Notes on a two-helix minibinder for a PaaI family thioesterase

The surface covered here is a mixed patch of the target. Its middle is largely nonpolar, with target residues Y4, L19, I36, T39, L40 and V43 near one another in the interface and the acidic D42 among them. Toward one edge lie target residues V61, V62 and T63, then K115 and the I117–R118–G119 stretch, which brings positive charge and exposed backbone. The target is a PaaI family thioesterase from Roseobacteraceae, and the sequence used may be one domain of it.

Target sequence: MVGYRTEIDTQTGACLVMLELAPQHLNRNGLLHGGIVATLMDVVCGNTASQHFDAALHPPVVTVSLTLSYIAAARSGQVVASATATGGGASLAYVAGELVDGRGQILATATGVFKRIRG

The binder is a 70-residue minibinder that lays two helices across this patch. In the first, E10 pairs with target K115, Q21 hydrogen-bonds to the backbone of target T63, and Y25, I29 and F32 pack around target I36 and T39. In the second, F43, M47 and L51 cover the nonpolar middle, Y55 hydrogen-bonds to target D42, and L62 and F65 reach target I117.

Starting design: SPEREAEIRELQGLLAMSKAQLATYKGEIEPFLASDNDGVKEFARNMLDALDQHYNPAIEALQRFIAELQ

Folding the sequences together gives this model.
């Protein structure tokens, strides 16, 4: 398996990012490196925001803010980053993200605000 | 006009912020390209690709809109 892929969940339409953990992904405390978590959350939340604005056009978006909470240690296996749109309007989208392991344990959460760019 | 100048400043702020965000995330991911583990390297390449695909359209649009207003 490649260490990363993106899917659309056919039940919900949500964007998913999957990562197969290797020891190099973890810090000494068994936590996924914060940079990896931040990157996964920004990408998955941003794609969700873009789809929320217009699934057909996939308009460009800017991350206005992204707040992360690191909840639990990860050990091995697959982790899944996902997000849902929780609100917004024509130019701003509010998105909630989470990173979970194969047992459903929450490893990290994110709250994001994204701005649609249009001319 | 003052309105046009204010719009240019706002777009320039968004552009600078987007570029800084992209550079920060790339800096976090790029070291994994040096890994001995093929899966870790492939993860890094895919994440760098995802960052470009996510950020570049916004950066390019902002650059275009700023140029049009100047």

All structures and outcomes below come from a computer model's predictions; no experiment has tested them. Each candidate is compared with the reference, meaning the best design so far, which at first is the starting design.

The first candidate carries E28→V, in the first helix. The substitution is computed to be favorable, and V28 joins the reference. E28 lies against target G35, and V28 keeps that contact. Elsewhere, binder L51 gains a contact with target V43 while F43 loses one with target I36. A likely reason is that the glutamate's charge has no partner on the target here, so a nonpolar side chain suits the spot better.

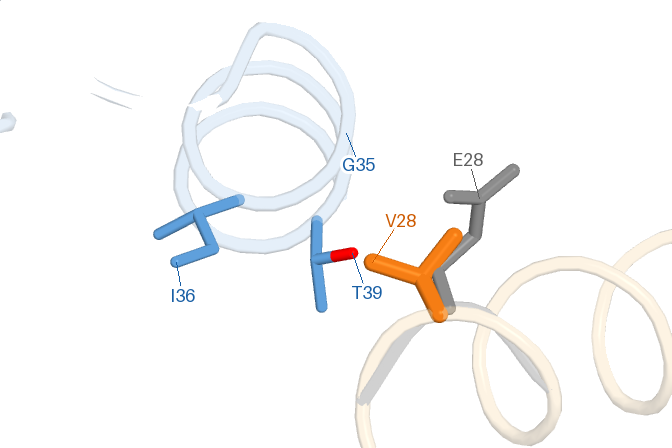
Close-up of E28→V, with the old side chain in gray, the new one in orange and target residues G35, I36 and T39 in blue. In every panel, a dashed line is a polar contact in that particular model; some don't hold up in repeat predictions, and the text doesn't count them.

Next comes F32→W, near the end of the first helix. This one is predicted to diminish binding, so F32 stays. The phenylalanine packs on target Q24 and I36; the tryptophan keeps both and adds target H33. The contact list therefore doesn't explain the loss. The larger ring system may simply fit less well, but that is a guess.

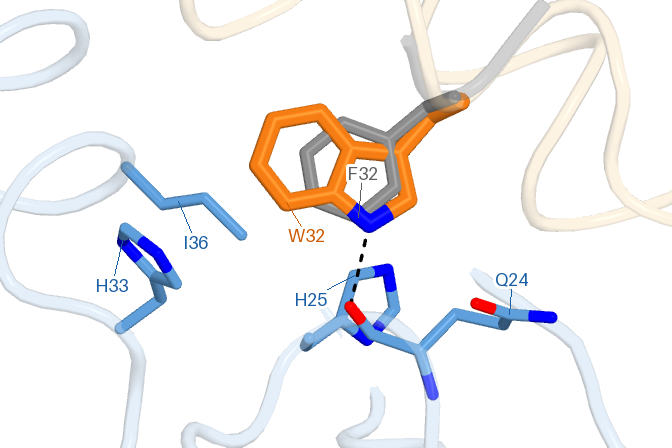
Close-up of F32→W beside target residues Q24, H25, H33 and I36.

Two substitutions in the second helix are made together in the next candidate, F43→L and Y55→Q. The pair is computed to be strongly unfavorable, and the reference is unchanged. F43 packs on target L19 and H25, while Y55 hydrogen-bonds to target D42. The model doesn't settle on a reliable placement for the variant, so its new contacts can't be read. Both changes remove an aromatic ring, which may matter, but the pair can't show which loss costs more.

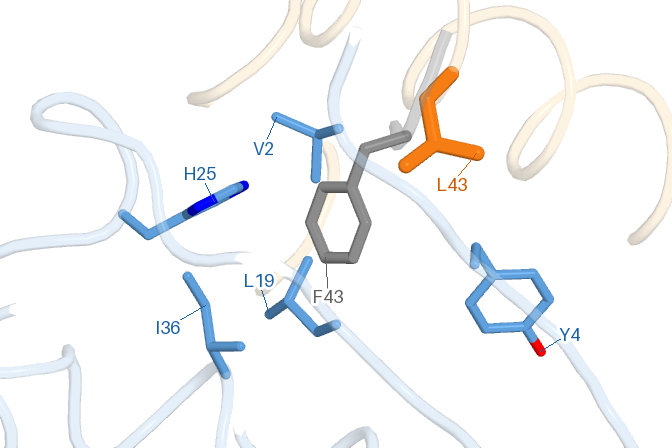
Close-up of F43→L, with the variant laid onto the earlier design's pose, near target residues V2, Y4, L19, H25 and I36.

F65→N changes a residue near the end of the second helix. It is predicted to boost binding by a large margin, and N65 is carried forward. F65 packs on target I117, R118 and G119. N65 instead hydrogen-bonds to R118, both at its backbone and at its side chain, and the neighboring binder residue R64 gains a hydrogen bond to the backbone of target G119. A polar side chain probably suits this stretch because it can satisfy polar groups that a phenyl ring cannot.

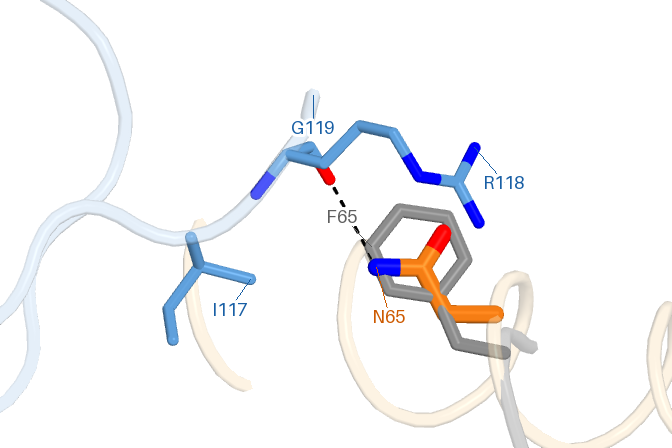
Close-up of F65→N at target residues I117, R118 and G119.

In the first helix, Y25→H is computed to be neutral, and the reference keeps its tyrosine. Y25 packs on target A38, T39 and D42. H25 still packs on T39 and D42 and adds hydrogen bonds to both, but its contact with A38 is gone. The new polar contacts and the smaller packing surface may roughly cancel.

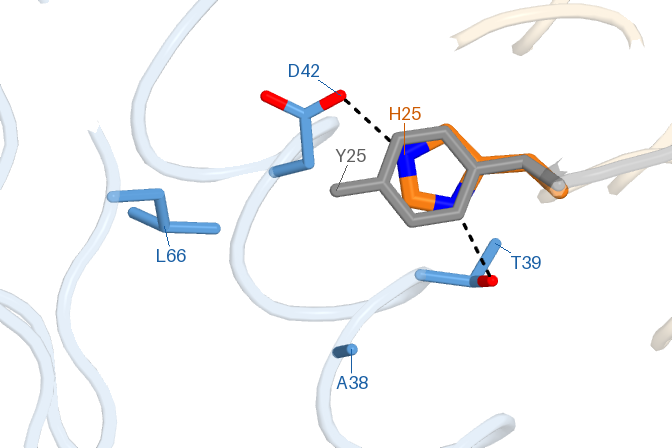
Close-up of Y25→H with target residues A38, T39, D42 and L66.

The next candidate combines F43→W and H54→K, both in the second helix. Together they are computed to be favorable, and both enter the reference. F43 packs on target Y4, L19 and H25; W43 holds all three and adds I36. H54 packs on target G46, whereas K54 forms a salt bridge with target D42 and a hydrogen bond to T63. Binder F32 loses its contact with target H25. A wider aromatic surface and a positive charge facing an acid are both plausible contributors, but no candidate here separates them.

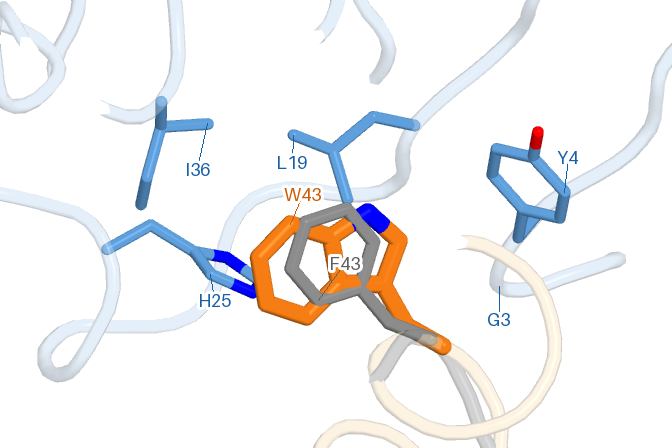
Close-up of F43→W among target residues G3, Y4, L19, H25 and I36.

With E42→R, also in the second helix, the charge is reversed at a residue that has no steady contact with the target. Predicted binding stays about the same, and E42 is kept. R42 makes only a marginal contact with target V2, while binder A50 picks up packing on target Y4. The likely reading is that this position lies too far out for its charge to count for much.

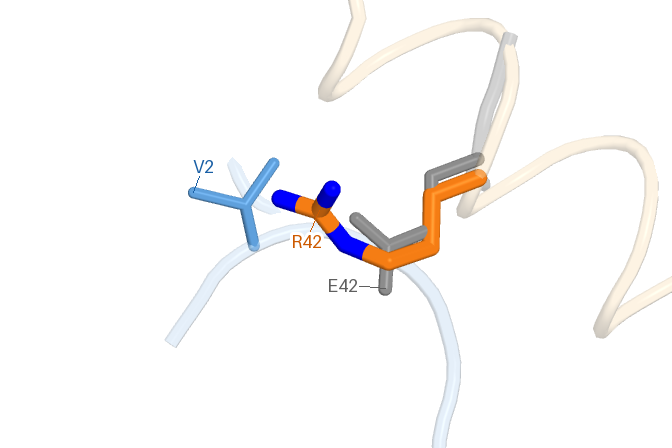
Close-up of E42→R near target residue V2.

L51→H and A61→L are tried together, both in the second helix. The combination is predicted to diminish binding severely, and neither is kept. L51 packs on target T39 and V43; A61 only grazes target P60, I117, R118 and G119. No dependable pose emerges for the variant. Placing a polar histidine against V43 is a reasonable suspect, as is a bulkier side chain at 61, and the result can't choose between them.

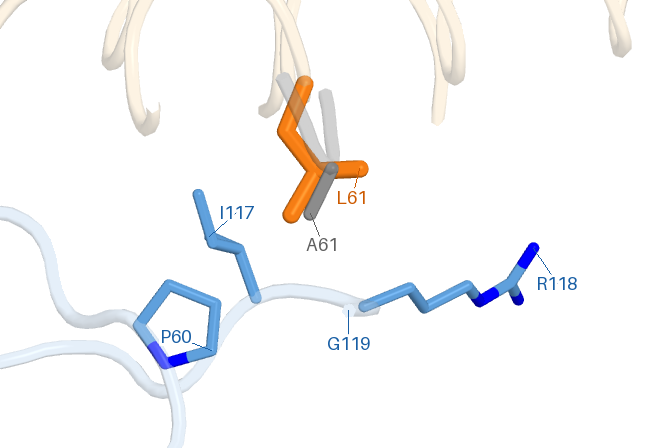
Close-up of A61→L at target residues P60, I117, R118 and G119.

Another candidate trims two side chains to glycine, Q21→G in the first helix and Y55→G in the second. The result is computed to be strongly unfavorable, leaving the reference as it was. Q21 hydrogen-bonds to the backbone of target T63, and Y55 both packs on and hydrogen-bonds to target D42. Glycine has no side chain to replace either set of contacts, which probably explains much of the drop, though the share of each is unknown. The variant's own pose is too uncertain to read.

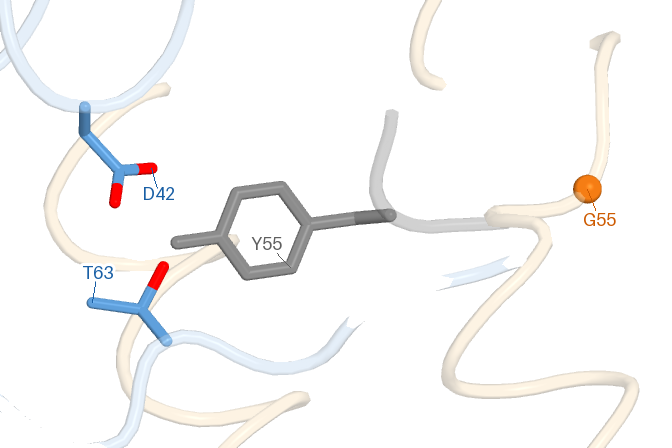
Close-up of Y55→G, with the variant laid onto the earlier design's pose, near target residues D42 and T63.

Q21→M is then paired with L51→H, one substitution in each helix. Binding is again predicted to fall sharply, and the reference stands. Methionine cannot form the hydrogen bond that Q21's side chain makes to the backbone of target T63, and histidine replaces a leucine that packs on target T39 and V43. Either mismatch could be responsible. Once more the model gives no trustworthy placement.

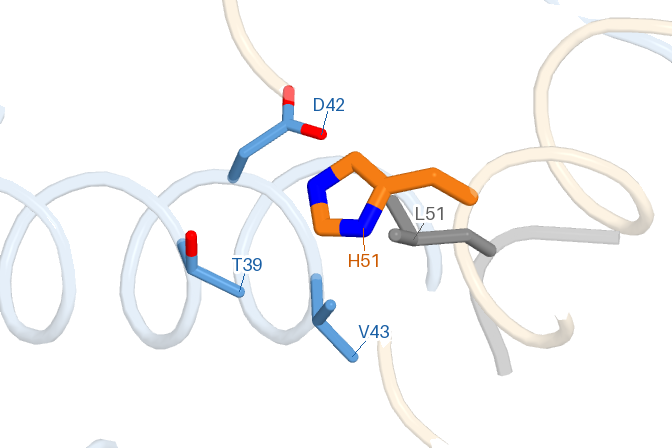
Close-up of L51→H beside target residues T39, D42 and V43.

L62→Y sits further along the second helix. On its own, it is computed to be strongly unfavorable, so L62 remains. The leucine packs on target I117; where the tyrosine would go is unclear from the model. The side chain's greater size is a possible cause.

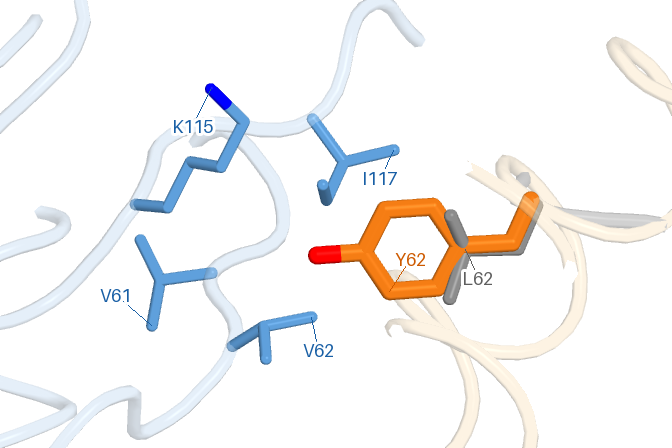
Close-up of L62→Y, with the variant laid onto the earlier design's pose, near target residues V61, V62, K115 and I117.

The same position is tested with L62→W. This substitution, too, is predicted to diminish binding by a large margin, and it is not adopted. Here the pose can be read: W62 keeps target I117 and adds V62, while binder P57 gains packing on target P60 and A58 on target I117. More contacts accompany a much poorer prediction, so the contacts don't explain it. Excess bulk remains the simplest inference.

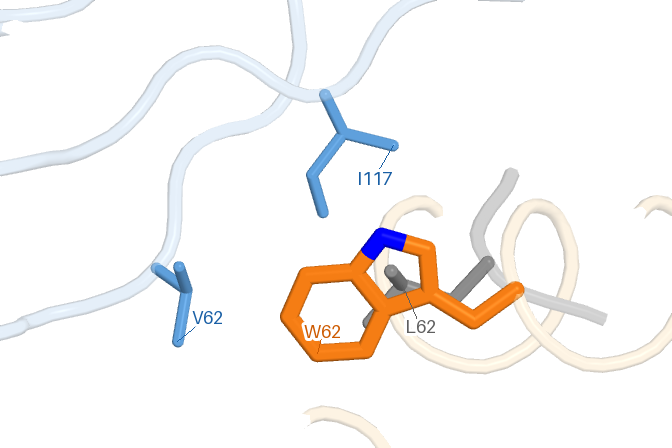
Close-up of L62→W with target residues V62 and I117.

S18→K, in the first helix, is computed to be strongly unfavorable, and the serine stays. S18 makes only slight contact with target V62, and the lysine variant has no reliable pose. A long, charged side chain is probably a poor match for a tight spot beside a valine.

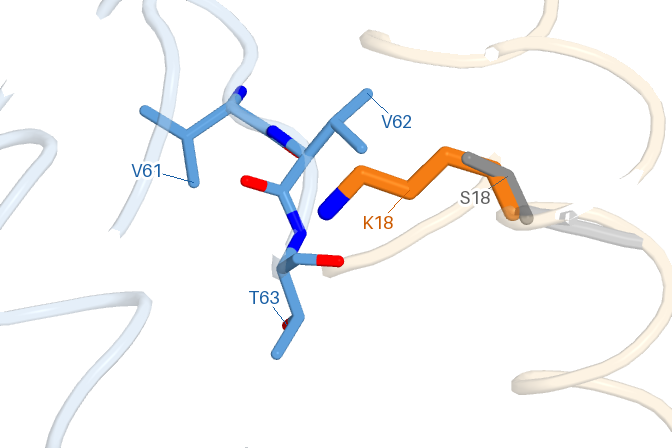
Close-up of S18→K, with the variant laid onto the earlier design's pose, near target residues V61, V62 and T63.

For L14→F, also in the first helix, the prediction is essentially no change, and the reference keeps L14. Leucine packs on target K115; phenylalanine does so too and adds target V62. Both are nonpolar, and the extra contact apparently brings no clear benefit.

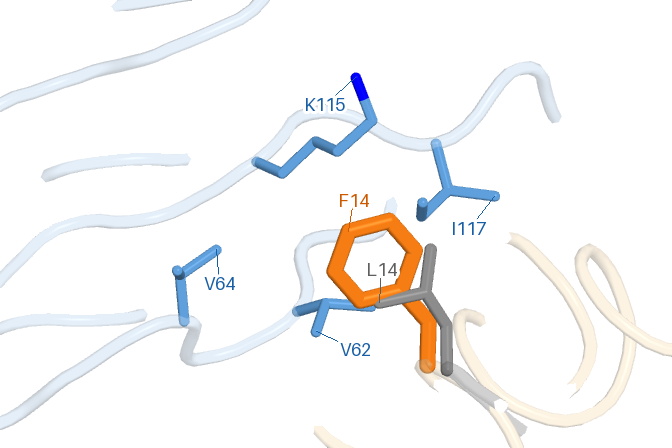
Close-up of L14→F at target residues V62, V64, K115 and I117.

M47→I, in the middle of the second helix, is likewise predicted to leave binding about where it was, so M47 is retained. M47 packs on target Y4, T39 and L40, and I47 keeps Y4 and L40 but loses T39. Elsewhere, binder F32 packs on target H25, S35 hydrogen-bonds to target Q24, and K54 packs on target G46. Both side chains are nonpolar, which may be what this position mainly needs.

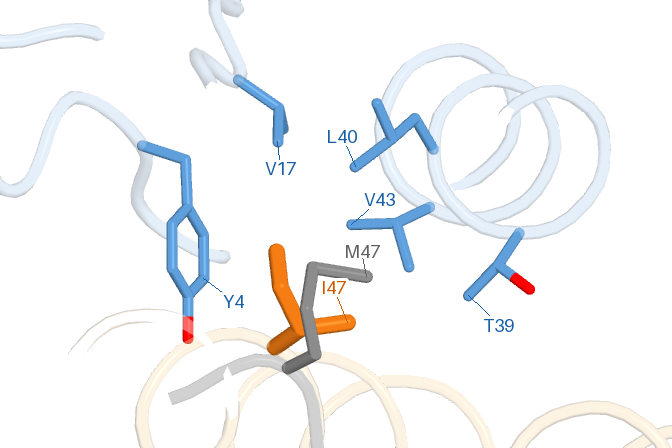
Close-up of M47→I among target residues Y4, V17, T39, L40 and V43.

E10→L removes a negative charge from the first helix. It is computed to be neutral, and E10 is kept. In the reference, E10 only skims target K115, and L10 has no steady contact at all, though binder F32 gains packing on target H25. With so little contact to lose, a small effect is unsurprising.

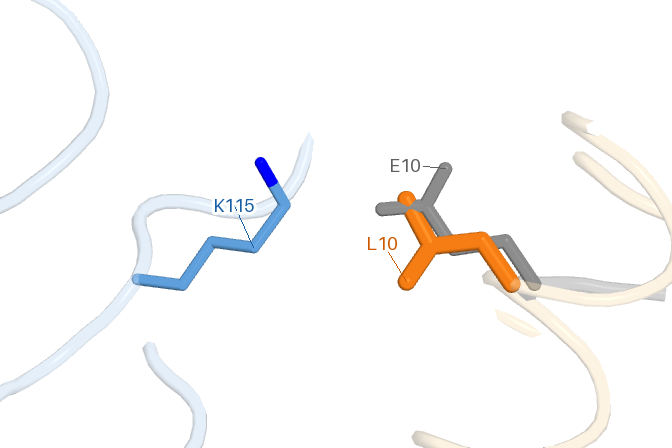
Close-up of E10→L near target residue K115.

The best design overall is therefore the reference carrying E28→V, F65→N, F43→W and H54→K. It is predicted to bind far better than the starting design, with a confidently modelled interface.

Final design: SPEREAEIRELQGLLAMSKAQLATYKGVIEPFLASDNDGVKEWARNMLDALDQKYNPAIEALQRNIAELQ

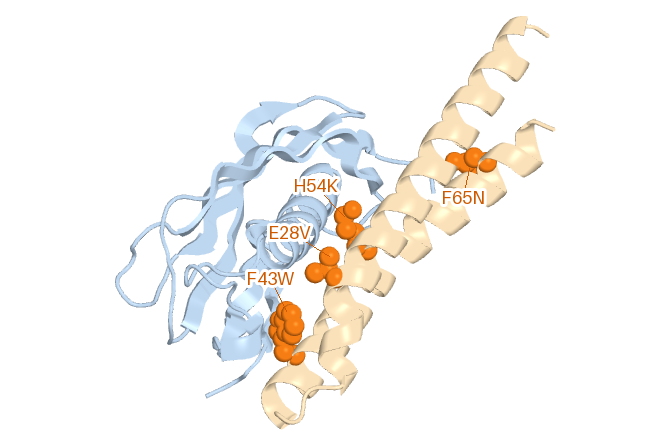
The whole final complex, with the target in pale blue, the binder in pale orange and the side chains that differ from the start as orange spheres.

What this target wants from a binder, as far as the predictions go, is a nonpolar middle with polar contacts placed around it. They favor a large aromatic at binder position 43, over target Y4, L19, H25 and I36, and a nonpolar side chain at 47. Leucine at 51 looks worth keeping, although histidine there was tried only alongside other changes. At 62, leucine against target I117 is favored over both larger aromatics. At 32, phenylalanine is preferred to tryptophan, and at 28 valine is preferred to glutamate.

Around that core, asparagine at 65 suits target R118, and lysine at 54 is a sensible partner for target D42, though its benefit is not separated from that of W43. Q21 and Y55 are best left alone, since every candidate that changed either was predicted to do much worse, always with a second substitution present. Positions 10, 14, 25 and 42 tolerated the single changes tried. The predictions advise against lysine at 18 and against added bulk at 62, and they caution that a longer list of contacts does not by itself mean better binding.